This site on an M67 family metallopeptidase from Chloroflexota poses a problem of mixed chemistry. Nonpolar side chains lie among charged ones, mostly aspartates, so a binder has to cover greasy surface while compensating any charge it takes out of water.

Target sequence: MLHITQLHLKKIHAHLEAGYPNEACGILIGDIDSVKNDIKTVRDVVLVQNAWEAVHEVTERESQHNRYLINPDDIARADREAAKKDWDIIGFFHSHPDDRSRPSETDREWAWPVISFVIVSVQKGVATTTQSWVLRDDRTQFDEEALATA

The starting design, a 94-residue minibinder, meets the site with helices 1 and 3: GRQTRANIGIFVFLLLLFFELAEEARVALRERGDRERFDYVAELVRRAGAIGERVARRARRREYTPEAQAEDRADRKEFHELLERVEAELDALR

Predicted starting complex, target first:
């Protein structure tokens, strides 16, 4: 289960809407309570630039070629800052412009088990659905994760 | 928040990033003939490898004790210090 505040969710949606019609992305920081039900709690949201944006700005009409890439340096920096607060990277988020908030085969290939993959459908520049997904340990498929807002 | 067991996948990803950057630095330092800085980066690599071994050993243990949590925190902090030092060497070489 992923717990997120309305404030952090609004920050995510605003960032992803601003990236439309391109995919936008970011990093979820927080903690995991593995004692009960593997509850993940978002404590901070790190907004990043999608590393693919400069390459795809003239070809955005090829939706199958539009995808996100989080720069490894951004991942390293986010983990370093999280470590100072005894937090972890607990997930990632990205948008699907004019598409469903469900993971693709490409999403599966780049994902890690345990952590949350939050996908937001951004229809004509407006966030419409938000779903959280967790890759199975055998990496064969995602299962939908319950998303609790407060 | 309470500290949880480190995500092994993300740590392995970051360790691979470290080794890639360190190799880039050592290649450049070898070409310049800078033996002292080459040896410095080689020591950072040795320390990062030792961290990797400790993290792997703790991850195989059935029980995740408060001592293991403290060791994970300390190793994660040291790892980020090493990564920053490699990044600084690369910045100086550009």
């Amino acid at each position: 289960m992923l717990h997120i505040t309305q404030l952090h969710l609004k920050k995510i949606h605003a960032h992803l809407e601003a990236g439309y019609p391109n995919e936008a992305c970011g990093i979820l920081i927080g903690d995991i309570d593995s004692v009960k039900n593997d509850i993940k709690t978002v404590r901070d949201v790190v907004l990043v630039q999608n590393a693919w944006e400069a390459v795809h700005e003239v070809t955005e009409r090829e939706s199958q070629h539009n995808r996100y890439l989080i720069n490894p340096d951004d991942i390293a920096r986010a983990d370093r800052e999280a470590a100072k607060k005894d937090w972890d990277i607990i997930g990632f988020f990205h948008s699907h412009p004019d598409d469903r908030s469900r993971p693709s085969e490409t999403d599966r290939e780049w994902a890690w088990p345990v952590i949350s993959f939050v996908i937001v459908s951004v229809q004509k520049g407006v966030a419409t659905t938000t779903q959280s997904w967790v890759l199975r340990d055998d990496r064969t498929q995602f299962d939908e994760e319950a998303l609790a807002t407060a | 928040g309470r500290q949880t067991r480190a995500n092994i996948g993300i740590f392995v990803f970051l360790l691979l990033l470290f080794f890639e950057l360190a190799e880039e630095a050592r290649v450049a330092l070898r070409e310049r003939g800078d033996r002292e800085r080459f040896d410095y980066v080689a020591e950072l690599v040795r320390r990062a490898g030792a961290i990797g071994e400790r993290v792997a050993r703790r991850a195989r243990r059935r029980e995740y004790t408060p001592e293991a949590q403290a060791e994970d925190r300390a190793d994660r902090k040291e790892f980020h210090e090493l990564l920053e030092r490699v990044e600084a060497e690369l910045d100086a070489l550009r």

All structures and outcomes here come from computation, and none from experiment. Each mutant is built on and compared with the current lead, initially the starting design. Residues are the binder's unless marked as the target's.

## Mutant 1: L14→H

L14, on helix 1, rests against target I75, A76 and D79. With histidine there, predicted binding is much weaker, and no reliable bound arrangement emerges. A polar ring probably suits this largely nonpolar spot poorly.

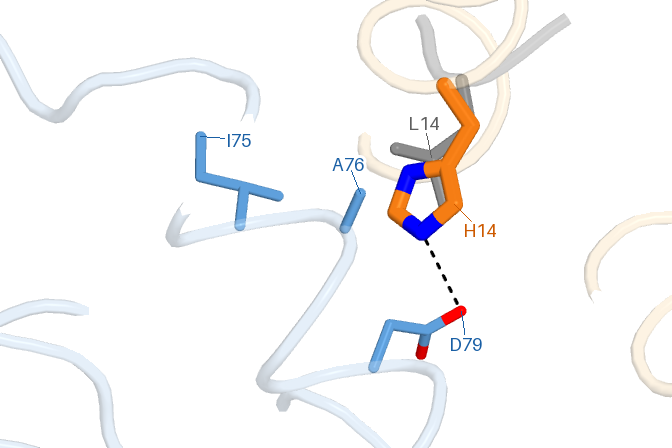
L14→H beside target I75, A76 and D79, with the old side chain gray, the new one orange and target residues blue. The close-ups each come from a single predicted structure, whose polar contacts are dashed; only those that persist from model to model count as bonds in the text.

## Mutant 2: L14→V

Valine takes the same leucine's place against target I75, A76 and D79. The mutant underperforms badly in silico and cannot be placed with confidence. Being nonpolar seems insufficient, as valine is shorter and less comfortable in a helix.

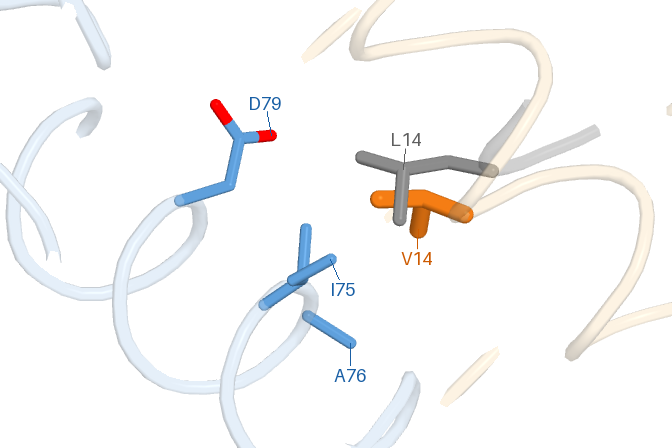
L14→V beside target I75, A76 and D79.

## Mutant 3: L83→G

L83, on helix 3, only grazes target A76. Glycine is predicted to be highly damaging. It makes no lasting contact, and E87 leaves its like-charge neighbor, target D73. These changes hardly explain the result, but glycine may destabilize the helix.

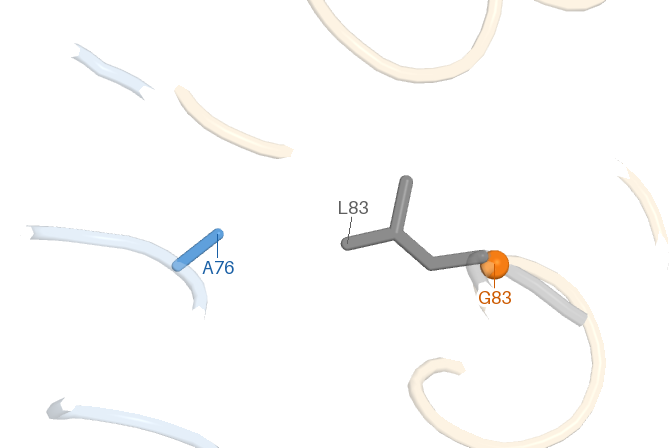
L83→G near target A76.

## Mutant 4: Q3→L/R76→L/E84→R

Q3, on helix 1, has no regular partner. On helix 3, R76 forms salt bridges with target D79 and D88, hydrogen-bonds to the backbone of target D79 and W87, and leans on target A83, while E84 pairs with target R80.

Predicted binding is far weaker, with no trustworthy model of the complex. Leucine cannot make R76's polar bonds, and R84 could repel target R80, but this mutant does not separate the effects.

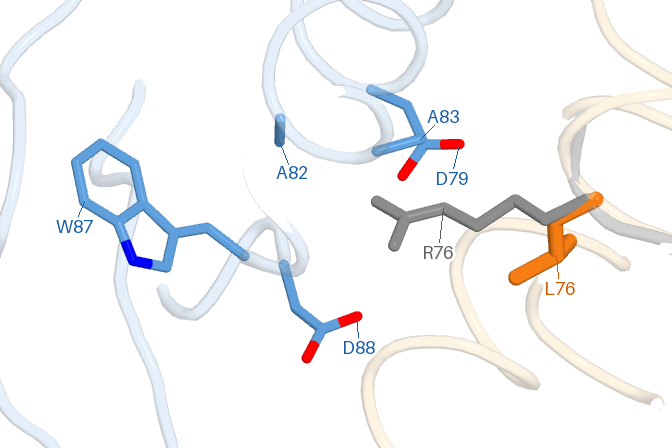
R76→L overlaid on the earlier design's pose, near target D79, A83, W87 and D88.

## Mutant 5: L17→R

L17, on helix 1, lies against target P72. The arginine mutant outperforms the starting design in silico and becomes the current lead. R17 keeps the proline contact and adds a salt bridge to target D73, while N7 gains a hydrogen bond to target D88. Arginine's hydrocarbon stem apparently stands in for leucine as its charged tip reaches the acid.

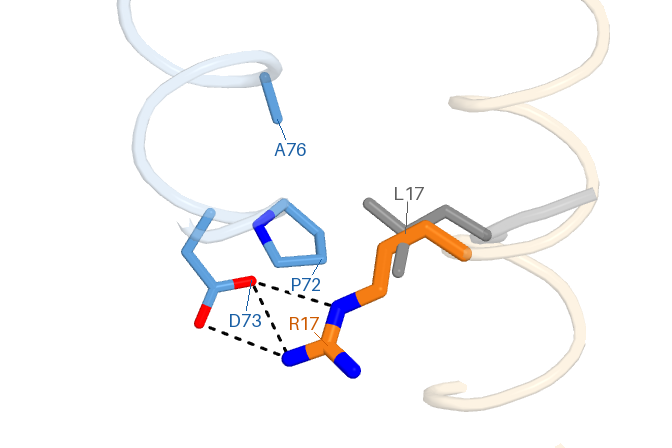
L17→R with target P72, D73 and A76.

## Mutant 6: L14→F/H80→F/L83→F

L14 sits on target I75, A76 and D79. On helix 3, H80 hydrogen-bonds to target D79 and touches target R80, while L83 brushes target A76 and R80. Together the phenylalanines are predicted to be severely damaging, leaving the binder's placement uncertain. Crowding or the loss of histidine's hydrogen bond could be responsible.

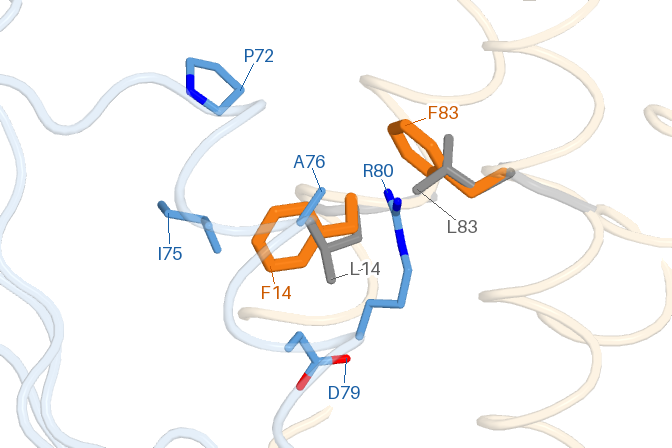
L14→F and L83→F overlaid on the earlier design's pose, near target I75, A76, D79 and R80.

## Mutant 7: Q3→R

In the current lead, Q3 contacts target I32. Arginine leaves predicted binding about the same and is not kept. R3 forms a salt bridge with target D88, but N7 loses its hydrogen bond to that residue, which suggests an even trade.

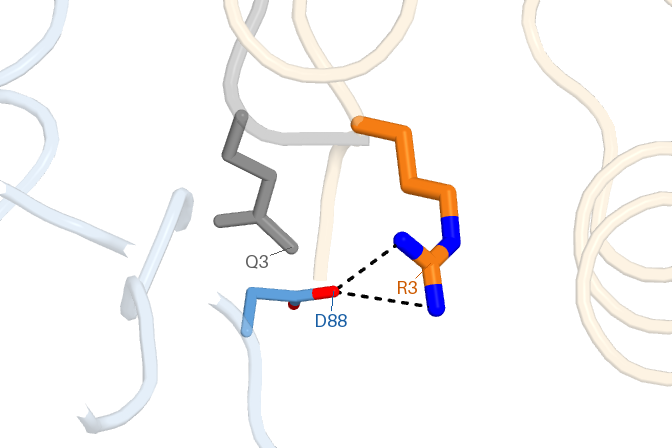
Q3→R near target D88, with the old binder overlaid on the new pose.

## Mutant 8: R2→Y

R2, early in helix 1, just reaches target V114. Tyrosine is predicted to be tolerated without benefit, so the current lead stands. Its ring settles on target I32 and V114, a gain perhaps cancelled as Q3 leaves target I32.

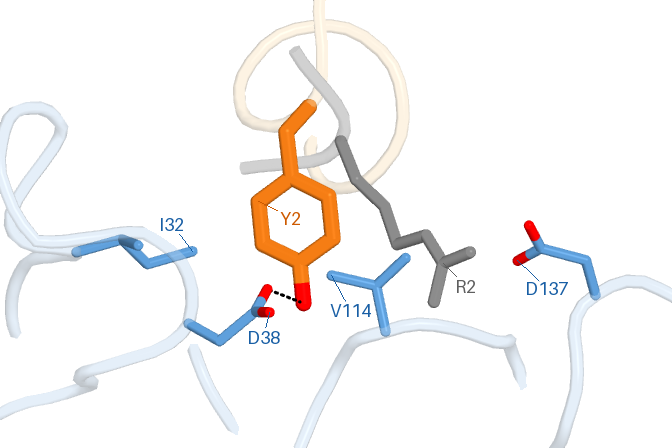
R2→Y with target I32, D38, V114 and D137.

## Mutant 9: R2→W/R17→M/R73→Q

R2 skims target V114, R17 engages target P72 and D73, and R73 on helix 3 lightly touches target D86. In silico, this combination greatly underperforms.

W2 finds no stable partner, M17 keeps only the proline contact, and Q73 stays marginal. R5 gains target V114, but F13 loses target W112 and E87 loses its salt bridge with target R80. Removing so much positive charge beside an acidic surface is a plausible cause, though no single replacement can be blamed.

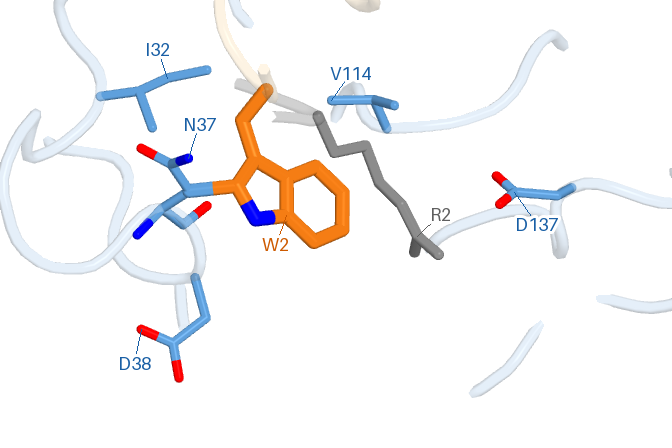
R2→W with target I32, D38, V114 and D137.

## Mutant 10: R76→L

R76, which ties together target D79, A83, W87 and D88, now changes alone. Predicted binding is much weaker, and no dependable pose results. Leucine presumably leaves the aspartates without their countercharge, which could also suffice to explain mutant 4.

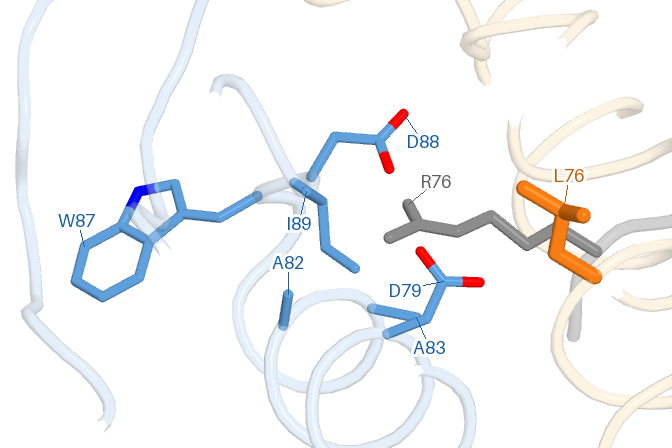
R76→L among target D79, A83, W87 and D88.

## Mutant 11: E87→R

E87, on helix 3, forms a salt bridge with target R80 in the current lead. Reversing its charge is predicted to be damaging. R87 pairs with target D73 instead, E84 loses its packing against target R80, H80 gains target A76, and T4 replaces Q3 at target I32. A looser hold on target R80 may outweigh the gains.

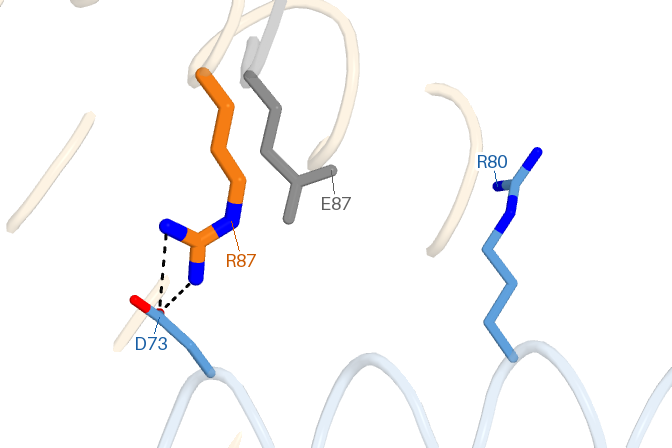
E87→R with target D73 and R80.

## Mutant 12: L14→A

This replacement trims the leucine facing target I75, A76 and D79 to a methyl group. It underperforms by a wide margin in silico, with no convincing bound structure. Taken with histidine and valine, alanine suggests that this spot needs both leucine's reach and its nonpolar character.

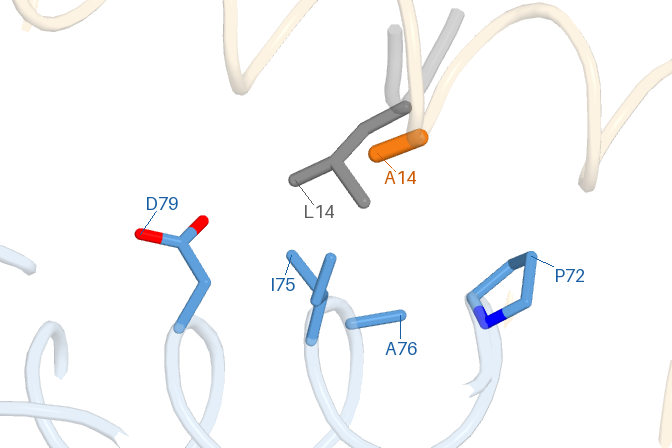
L14→A beside target P72, I75, A76 and D79.

## Mutant 13: R2→K/Q3→R/N7→R

Along helix 1, R2 grazes target V114, Q3 touches target I32, and N7 hydrogen-bonds to target D88. Predicted binding is stronger, and all three replacements join R17 in the current lead.

K2 lies against target V114 and pairs with target D38, while R3 and R7 each form salt bridges with target D86 and D88. R5 gains target V114 as A6 loses it, I10 reaches target D79, and E87's bridge to target R80 disappears. Better charge matching probably helps, but the credit belongs to the set, since Q3→R alone is neutral.

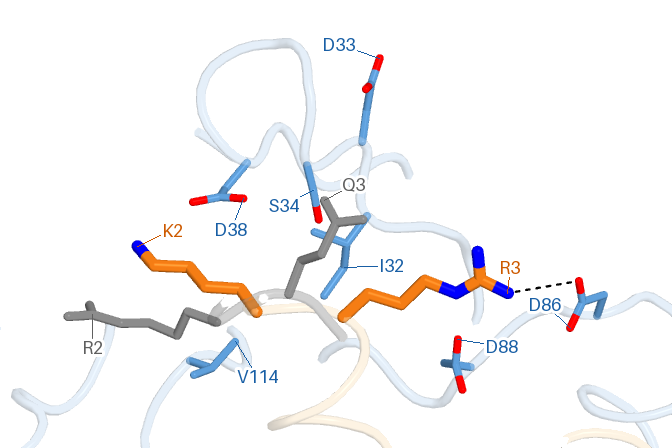
Q3→R and R2→K with target D38, D86, D88 and V114.

## Mutant 14: G9→I

G9, within helix 1, has no consistent contact with the target. Isoleucine is predicted to be advantageous and is carried forward. I9 nestles against W112 and V114 on a target loop, although K2 loses its salt bridge to target D38. The new side chain likely covers unused nonpolar surface and may also steady the helix.

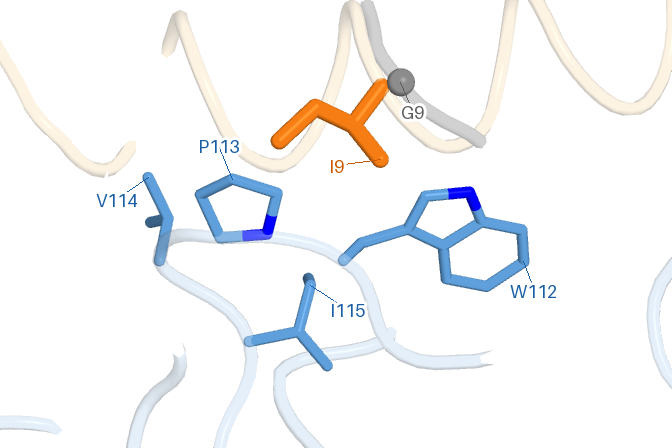
G9→I beside target W112, P113, V114 and I115.

## Mutant 15: R73→F

R73 now rests on target D86. The phenylalanine mutant roughly matches the current lead in silico and is not adopted. F73 makes the same contact, so charge seems dispensable at this position.

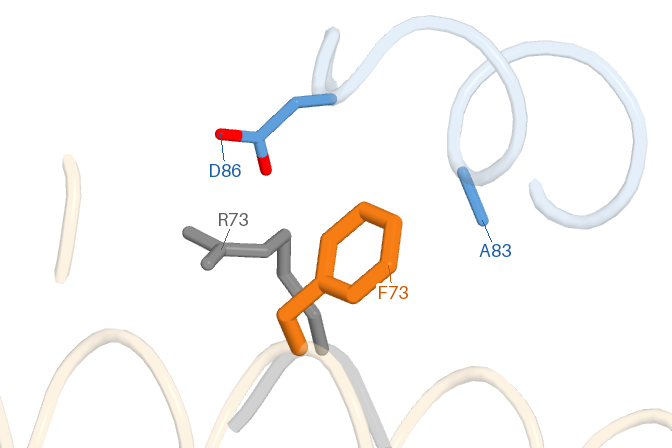
R73→F near target A83 and D86.

## Mutant 16: R76→K

R76 bridges target D79 and D88, touches target A83 and hydrogen-bonds to the backbone of target W87. With lysine, predicted binding is weaker. K76 keeps the salt bridges and packing but lacks the backbone bond, and R73 comes off target D86. Charge appears to do part of the job, with arginine's branched hydrogen-bonding head supplying the rest.

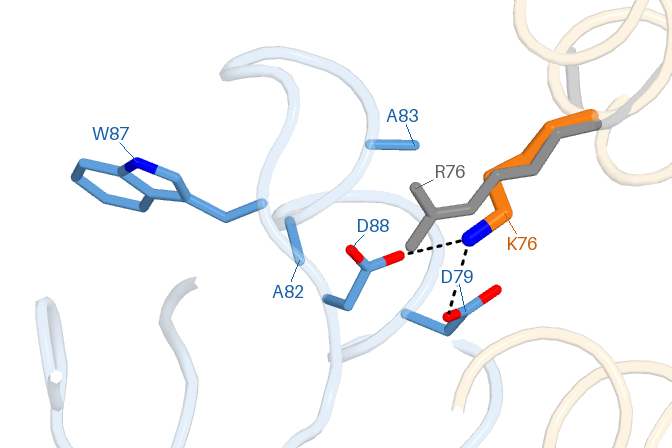
R76→K among target D79, A83, W87 and D88.

## Mutant 17: K2→Y

K2 lies along target D38 and V114. Tyrosine is predicted to be tolerated but no better, and lysine stays. Y2 keeps those contacts, adds target I32 and hydrogen-bonds through its backbone to target D38. R3 loses its bond to the backbone of target D86, possibly offsetting the additions.

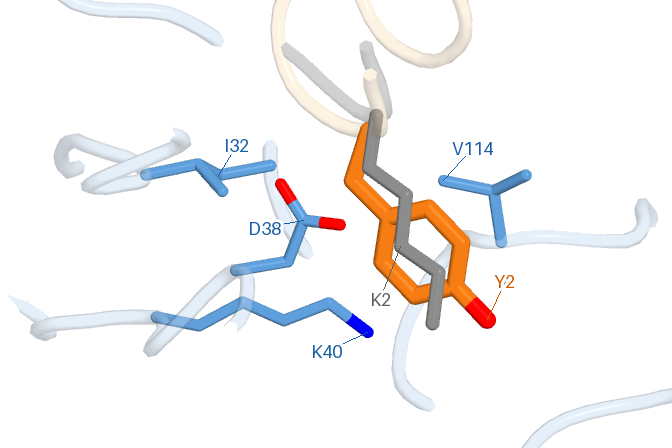
K2→Y with target I32, D38, K40 and V114.

## Mutant 18: F13→M/R76→M/E84→D

F13, on helix 1, covers target P72, I75 and W112. R76 holds its network around target D79 and D88, and E84 pairs with target R80. The mutant heavily underperforms in silico.

M13 shifts to target F92 while keeping target W112, M76 disengages, and D84 retains the salt bridge without the packing. V12 takes up target W112 as I10 loses it, H80 gains target A76, and R3 loses its bond to target D86's backbone. Earlier mutants make the loss of R76 a likely contributor, but the other replacements are untested alone.

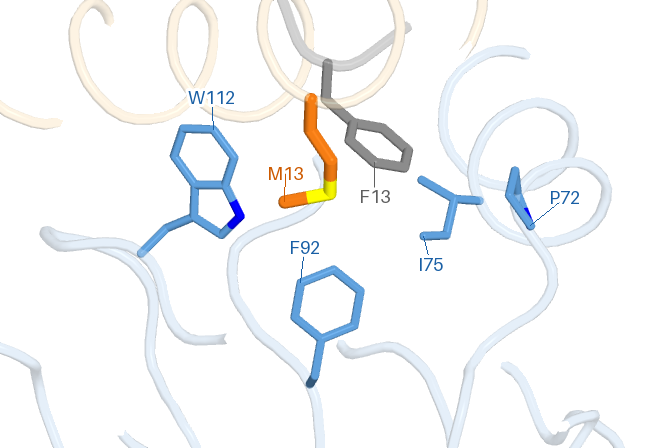
F13→M with target P72, I75, F92 and W112.

## The final design

The best design is mutant 14, carrying R2→K/Q3→R/N7→R/G9→I/L17→R. Its predicted binding is far stronger than the starting design's, and its interface is modelled with confidence.

Final sequence: GKRTRARIIIFVFLLLRFFELAEEARVALRERGDRERFDYVAELVRRAGAIGERVARRARRREYTPEAQAEDRADRKEFHELLERVEAELDALR

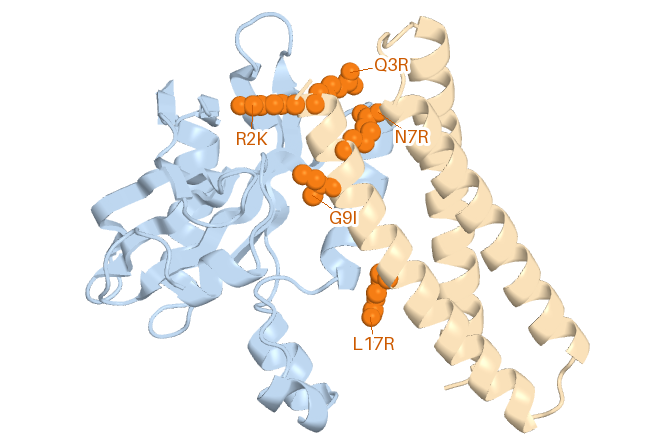
The final complex, with the target pale blue, the binder pale orange and side chains that differ from the start as orange spheres.

## What this target wants

The predictions favor a nonpolar face on helix 1, with leucine at 14 against target I75 and A76, and isoleucine at 9 against target W112 and V114. I10 and F13 complete that face, though neither is tested alone.

Around it, they favor positive charges that meet the aspartates: arginine at 76 for target D79, D88 and the W87 backbone, arginine at 17 for target D73, and the K2, R3 and R7 set, whose arginines reach target D86 and D88. H80 and E84 supply polar partners for target D79 and R80. Positions 2 and 73 are more permissive, accepting tyrosine and phenylalanine respectively.

The predictions argue against a smaller or polar residue at 14, replacing R76 even with lysine, glycine at 83, and arginine at 87, so added positive charge is not helpful everywhere. A new contact also tends to bring little predicted benefit when a neighbor loses one in exchange.